The starting design was a 118-residue nanobody that sat against the strands of the bacterial protein ApaG and an adjoining loop. Every structure and binding outcome described here was predicted by computation, not measured.

ApaG sequence: MAADHEYSATTRSIMVAVRPFYVDDQSSPEDGQFVFAYRIRIENHGDETVQLRARHWRIIDGLGRLQEVRGAGVVGEQPVLAPGESFEYTSGAPLTTPSGIMGGSYQMESAGGETFEVQIPTFSLDSPHATHTIN

Starting nanobody: EVQLVESGGGLVQPGGSLTLSCAASGSIFTMSRLAWYRQAPGKKRELVAGIDILGTTRYADSVKGRFTISRDNAKNSVYLQMNSLRAEDTAVYYCAVSFPFEGEPSHWGQGTLVTVSS

Numbering is sequential along each chain, and residues belong to the nanobody unless assigned to ApaG, the target. CDR2 lay over ApaG Arg39 and Thr90, while Arg33 and Arg58 paired with ApaG Glu77. In CDR3, Phe101 rested among the target's Ile59, Val69, Ala93, Pro94 and Met102, and Glu102 formed a salt bridge with ApaG Arg55.

The first candidate combined Met31→Ile, Ser98→Ile and Phe99→Glu, and was predicted to be highly advantageous. Position 31 moved from ApaG Gln26 to ApaG Val35 and Pro94, and Ile98 reached ApaG Val75 where serine had lacked a steady partner. Glu99 gave up the phenylalanine's contacts with ApaG Gly92 and Pro94. Arg33 and Asp52 lost their salt bridges, but Gly103 gained a backbone hydrogen bond to ApaG Gly76. New nonpolar packing may have outweighed the losses, although no swap could be credited alone. This candidate became the reference, the design on which further swaps were made and judged.

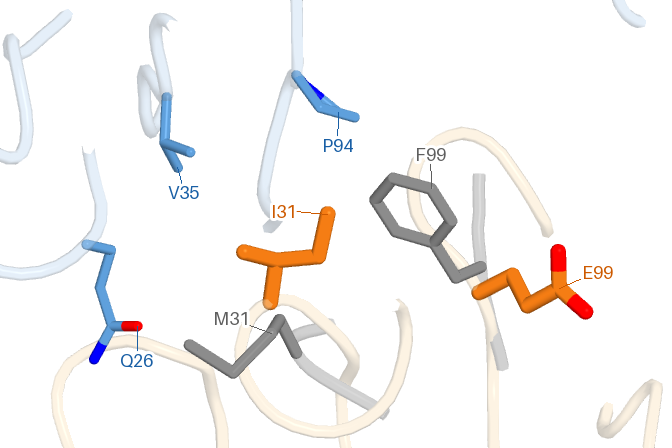
Met31→Ile and Phe99→Glu near ApaG Gln26, Val35 and Pro94, with the old binder laid onto the new pose, old side chains gray, new ones orange and target residues blue. Here and below, any dashes link polar atoms that lie close in one sampled model; only those that persist from model to model count as bonds in the text.

Asp52→Ser with Arg58→Tyr was predicted to be severely damaging. Asp52 had touched ApaG Thr90, and Arg58 had met ApaG Glu77 and Phe87. The candidate could not be placed reliably, so loss of the charge pair was only a plausible cause.

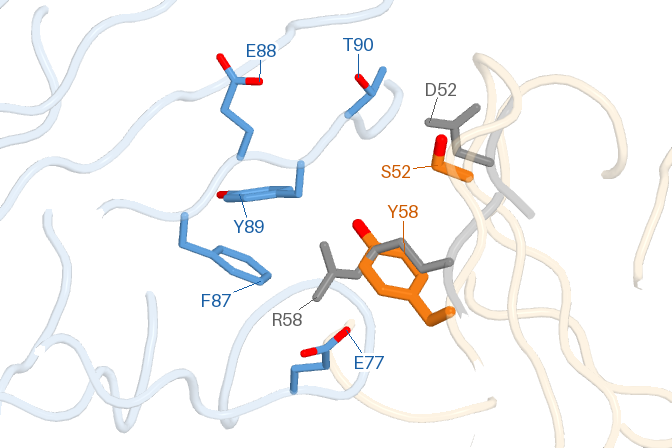
Arg58→Tyr and Asp52→Ser beside ApaG Glu77, Phe87 and Thr90.

For Gly103→Phe, the prediction was strongly damaging. Glycine had bonded backbone to backbone with ApaG Gly76, and no dependable pose remained after the swap. So close an approach probably left little room for a ring.

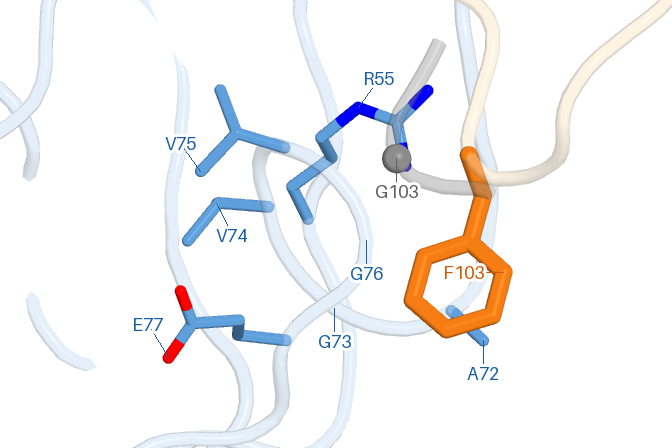
Gly103→Phe with ApaG Arg55 and the target's Ala72 to Glu77 stretch.

Pairing Asp52→Thr with Glu102→Trp was predicted to be very damaging. Tryptophan could not replace the salt bridge to ApaG Arg55 and may have been too bulky, but the pose was uncertain, and the swap beside ApaG Thr90 may also have contributed.

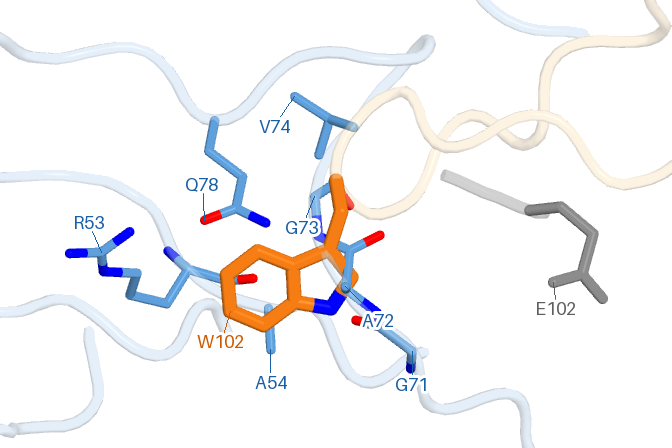
Glu102→Trp laid onto the earlier pose, near ApaG Arg53, Ala72 and Val74.

Pro100→Ser was predicted to be tolerated, with no appreciable change. Serine lay against ApaG Pro94 as proline had, suggesting that the ring was dispensable. In CDR1, Phe29 and Ser32 gained contacts while Ile31 and Arg33 lost theirs. The reference kept its proline.

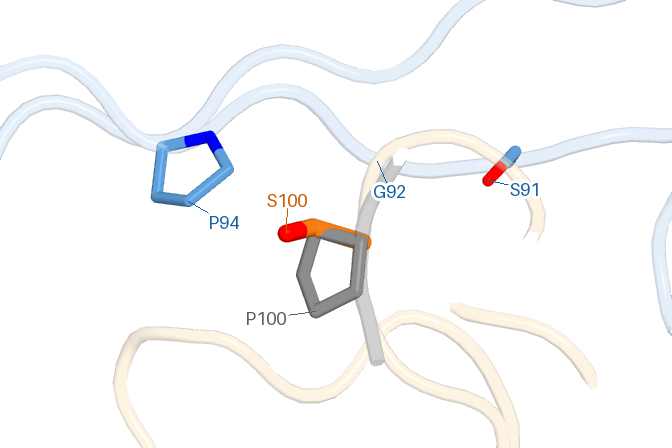
Pro100→Ser beside ApaG Ser91, Gly92 and Pro94.

A candidate carrying Arg58→His and Glu104→Met was predicted to be tolerated, without net benefit. Histidine hydrogen-bonded to ApaG Glu77 in place of the salt bridge, while methionine extended the contact at ApaG Ala72 to the target's Gly76, Glu77 and Gln78. A loss and a gain may have cancelled, and neither swap was retained.

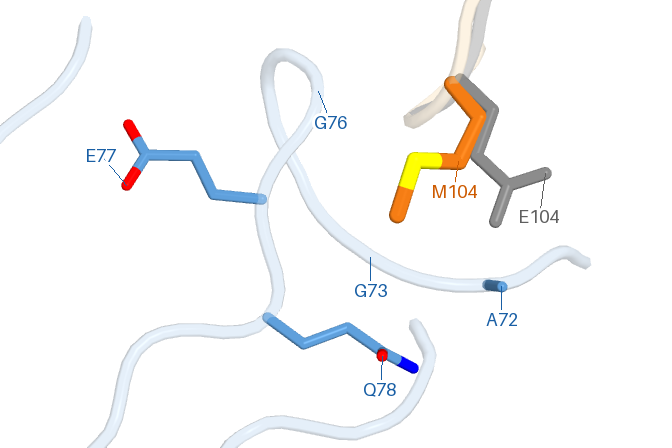
Glu104→Met near ApaG Ala72, Gly76, Glu77 and Gln78.

Together, Asp52→Met and Arg58→Trp were predicted to be severely damaging. Larger nonpolar groups replaced the charged residues facing ApaG Thr90 and Glu77, and no credible pose emerged. Crowding or loss of the glutamate's partner could have been responsible.

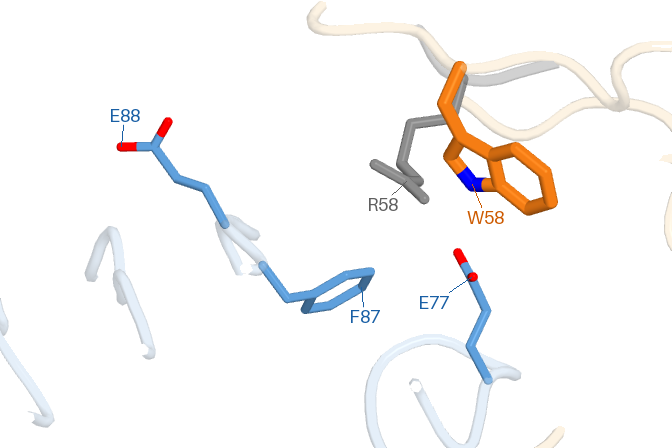
Arg58→Trp laid onto the earlier pose, beside ApaG Glu77, Phe87 and Glu88.

On its own, Glu102→Ser was predicted to be strongly damaging. Serine hydrogen-bonded to ApaG Tyr38 and Tyr89, and its backbone engaged ApaG Arg55, Val75 and Ser91. These neutral bonds apparently did not compensate for the lost salt bridge to ApaG Arg55.

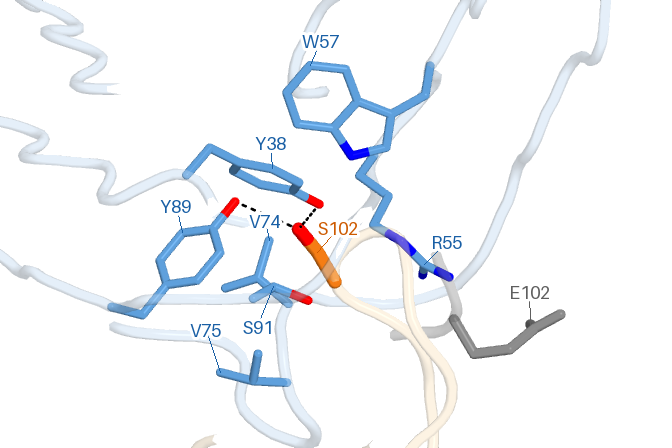
Glu102→Ser among ApaG Tyr38, Arg55, Val75 and Tyr89, with the old binder laid onto the new pose.

Arg33→Thr was predicted to be advantageous. The arginine, already without its original salt bridge, had leaned on ApaG Val75, whereas threonine only grazed ApaG Val75 and Thr90. The contacts did not explain the gain, though removing an unpaired charge from the interface may have helped. Thr33 entered the reference.

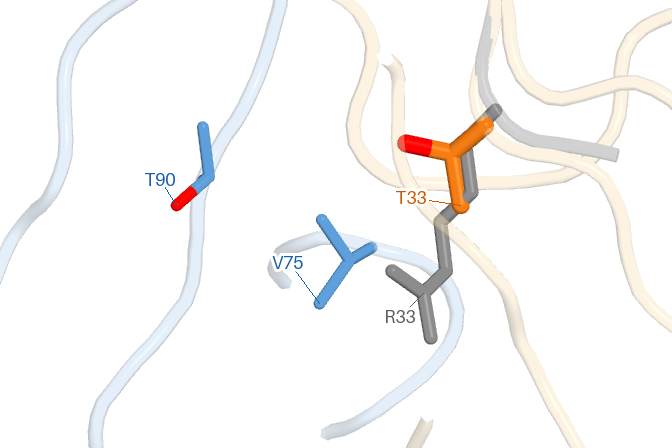
Arg33→Thr near ApaG Val75 and Thr90.

The combination of Thr30→Val, Phe101→Trp and Gly103→Ser was predicted to be highly damaging. It removed the hydroxyl that had bonded to ApaG Gln26, enlarged the ring in the target's hydrophobic patch and added a side chain beside ApaG Gly76. Without a trustworthy pose, these effects could not be separated.

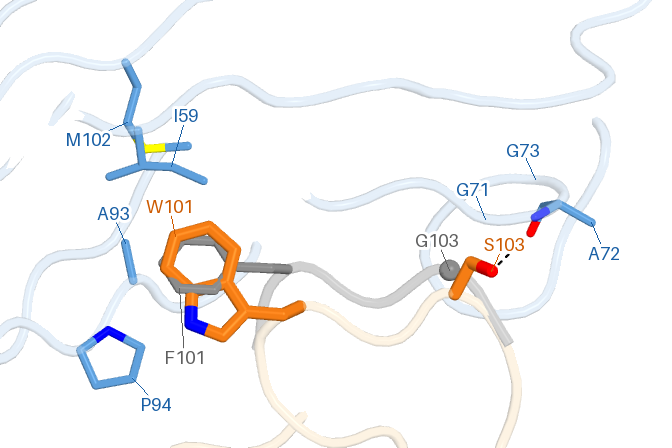
Phe101→Trp and Gly103→Ser with ApaG Ile59, Ala72, Pro94 and Met102.

Ile53→Leu with Glu102→Gly was predicted to be advantageous. Leucine added ApaG Ala37 and Ser91 to the existing contact with ApaG Gly92. Glycine surrendered the salt bridge, but its backbone bonded to ApaG Arg55, Val75 and Ser91, and both Phe101 and Gly103 gained backbone bonds. The flexibility of glycine may have let CDR3 settle closer in a way that serine could not. Both swaps passed into the reference.

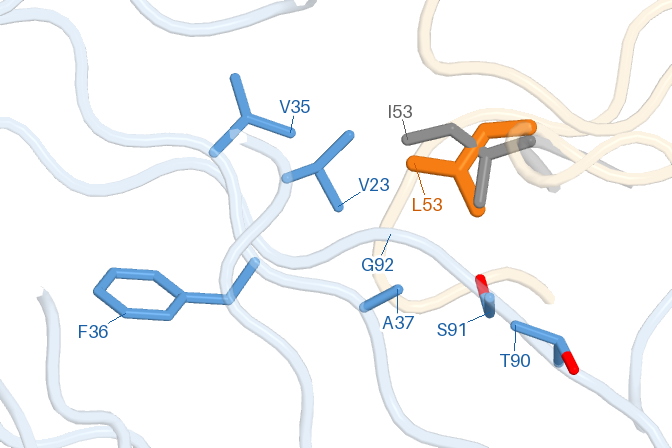
Ile53→Leu beside ApaG Ala37, Ser91 and Gly92.

Introducing Asp52→His, Pro100→Leu and Gly102→Gln was predicted to be very damaging. The replaced residues had engaged ApaG Thr90, Pro94 and Arg55, respectively, and the candidate had no reliable placement. Each swap added bulk, making crowding a reasonable but unproven explanation.

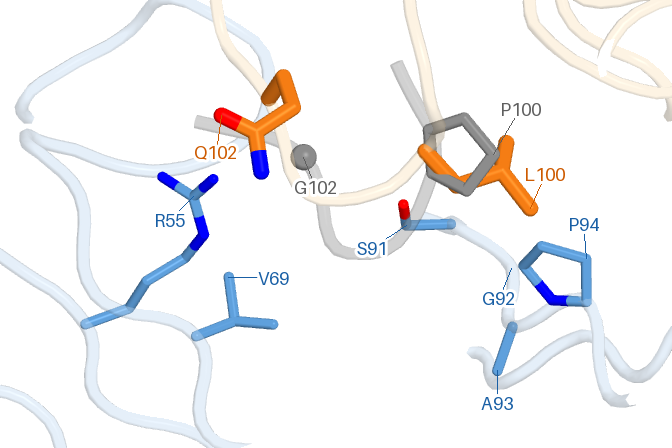
Pro100→Leu and Gly102→Gln near ApaG Arg55, Ser91, Gly92 and Pro94.

Gly103→Thr was predicted to be damaging. Threonine kept the backbone bond to ApaG Gly76 and added contacts with ApaG Arg55 and the target's Gly71 to Val74 stretch. However, its backbone bond to ApaG Val75 disappeared, as did that from Phe101 to ApaG Ser91. The added side chain seemed to disturb the seating of CDR3.

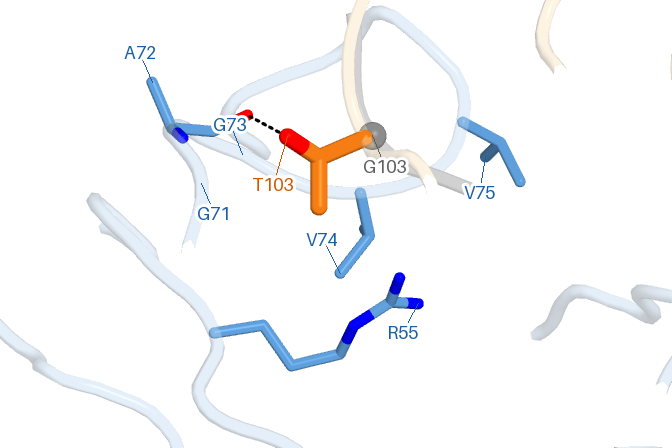
Gly103→Thr with ApaG Arg55, Ala72, Val74 and Val75.

When Leu54→Ile accompanied Pro100→Ser, the predicted effect was damaging. Position 54 exchanged ApaG Val23 and Ala37 for ApaG Phe21, while serine preserved the proline's contacts. Since Pro100→Ser had been tolerated in an earlier reference, the altered branching at position 54 was the likelier cause.

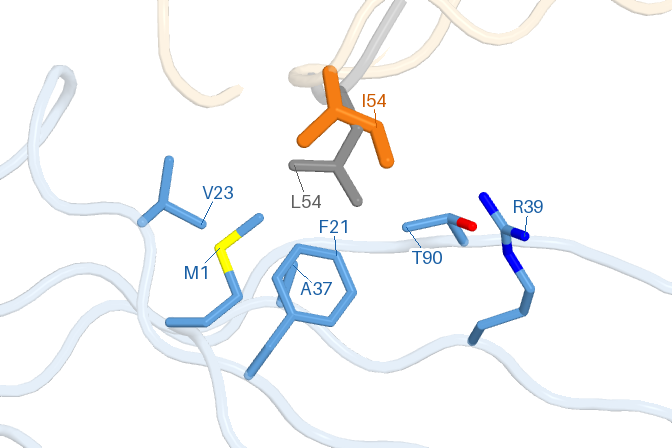
Leu54→Ile among ApaG Phe21, Val23, Ala37 and Thr90.

Arg58→Glu and Phe101→Ser were jointly predicted to be severely damaging. One put a negative charge where arginine had paired with ApaG Glu77, and the other stripped the ring from the hydrophobic patch around ApaG Ile59 and Val69. Either might explain why no convincing pose was found.

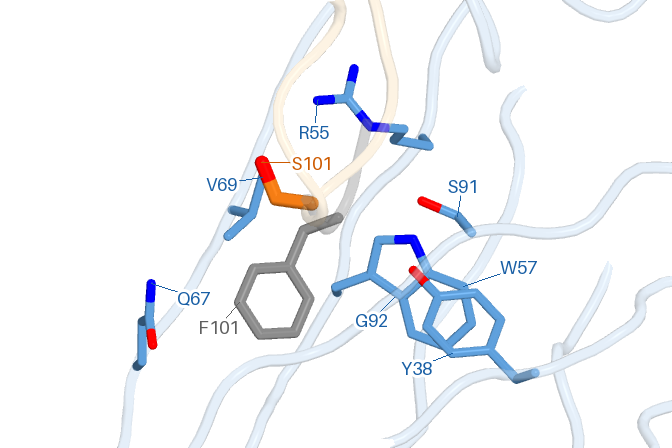
Phe101→Ser near ApaG Arg55, Trp57, Val69 and Ser91.

The candidate with Asp52→Ser, Gly102→Val and Gly103→Gln was predicted to be strongly damaging. Ser52 still touched ApaG Thr90 but lacked the hydrogen bond, and Val102 retained only the backbone bond to ApaG Arg55. Gln103 added a bond to ApaG Tyr38, yet Phe101 lost its bond to ApaG Ser91. Filling both glycine positions may have displaced the loop.

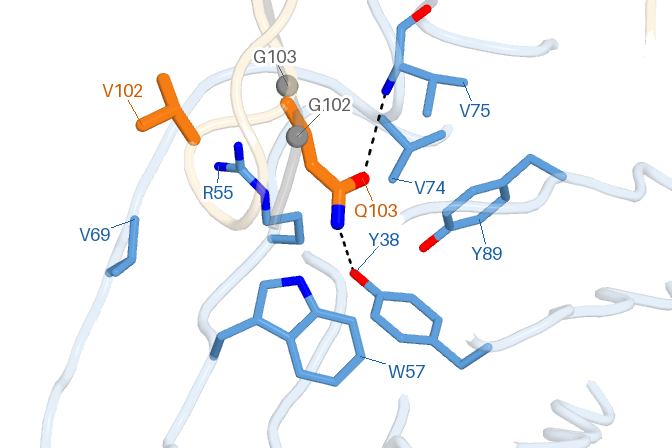
Gly103→Gln and Gly102→Val with ApaG Tyr38, Arg55, Val74 and Val75.

For Gly102→Ser alone, the prediction was damaging. Serine merely brushed ApaG Arg55, without the backbone bonds of glycine, and the neighbouring Pro100 and Phe101 also lost contacts. Serine had now fared worse than both glutamate and glycine, perhaps because it offered neither the charge of one nor the freedom of the other.

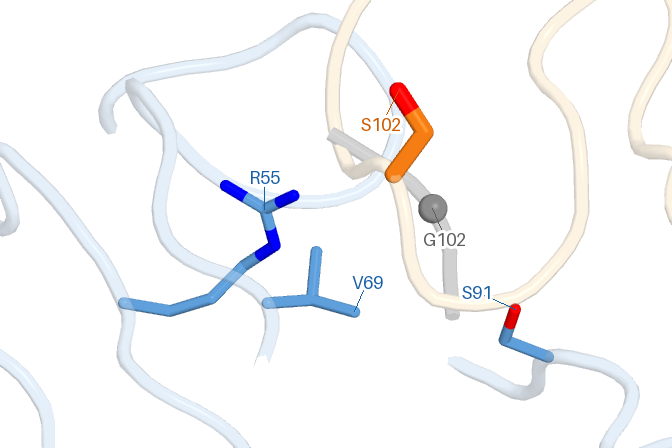
Gly102→Ser beside ApaG Arg55, Val69 and Ser91.

The reversal Leu53→Ile was predicted to be tolerated, making essentially no difference. Isoleucine only skimmed the surface around ApaG Ala37, Ser91 and Gly92, while Leu54 picked up ApaG Phe21. This implied that the earlier gain from Ile53→Leu with Glu102→Gly came mainly from the glycine. The reference kept Leu53.

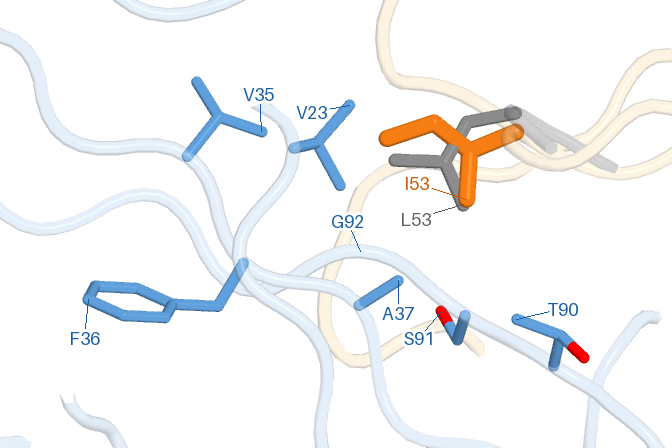
Leu53→Ile near ApaG Val35, Ala37, Ser91 and Gly92.

The best design overall therefore carried Met31→Ile, Arg33→Thr, Ile53→Leu, Ser98→Ile, Phe99→Glu and Glu102→Gly. Its interface was modelled with confidence, and the set was predicted to be highly advantageous relative to the start.

Final nanobody: EVQLVESGGGLVQPGGSLTLSCAASGSIFTISTLAWYRQAPGKKRELVAGIDLLGTTRYADSVKGRFTISRDNAKNSVYLQMNSLRAEDTAVYYCAVIEPFGGEPSHWGQGTLVTVSS

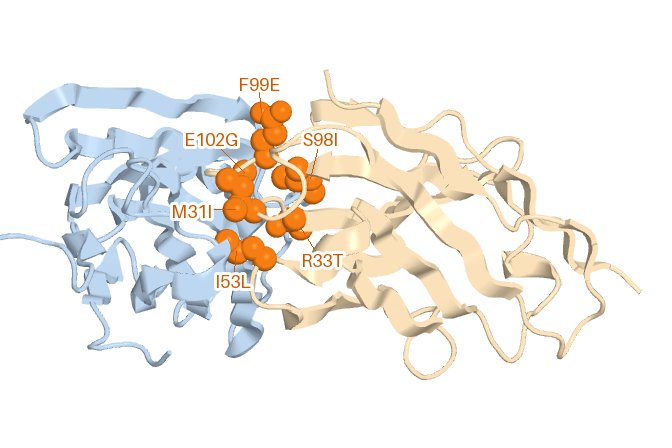
The whole final complex, with ApaG pale blue, the nanobody pale orange and side chains that differ from the start as orange spheres.

The predictions favored a binder whose CDR3 set a phenylalanine at position 101 in the hydrophobic patch of ApaG and laid its backbone along ApaG Val75 and Gly76. Glycine served best at 102 and 103, with glutamate, paired to ApaG Arg55, a less favorable alternative at 102. Around this core, they favored leucine at 54, a partner for ApaG Glu77 such as arginine at 58, and threonine over arginine at 33. Isoleucines at 31 and 98, facing nonpolar target residues, were supported only as a group with Glu99. Asp52 bonded to ApaG Thr90, and every candidate replacing it fared poorly, although it was never changed alone. Positions 53 and 100 accepted modest swaps. The changes to avoid were serine or bulky neutral residues at 102, side chains at 103 and, on the evidence of combined swaps only, replacement of Phe101 or tyrosine, tryptophan or glutamate at 58.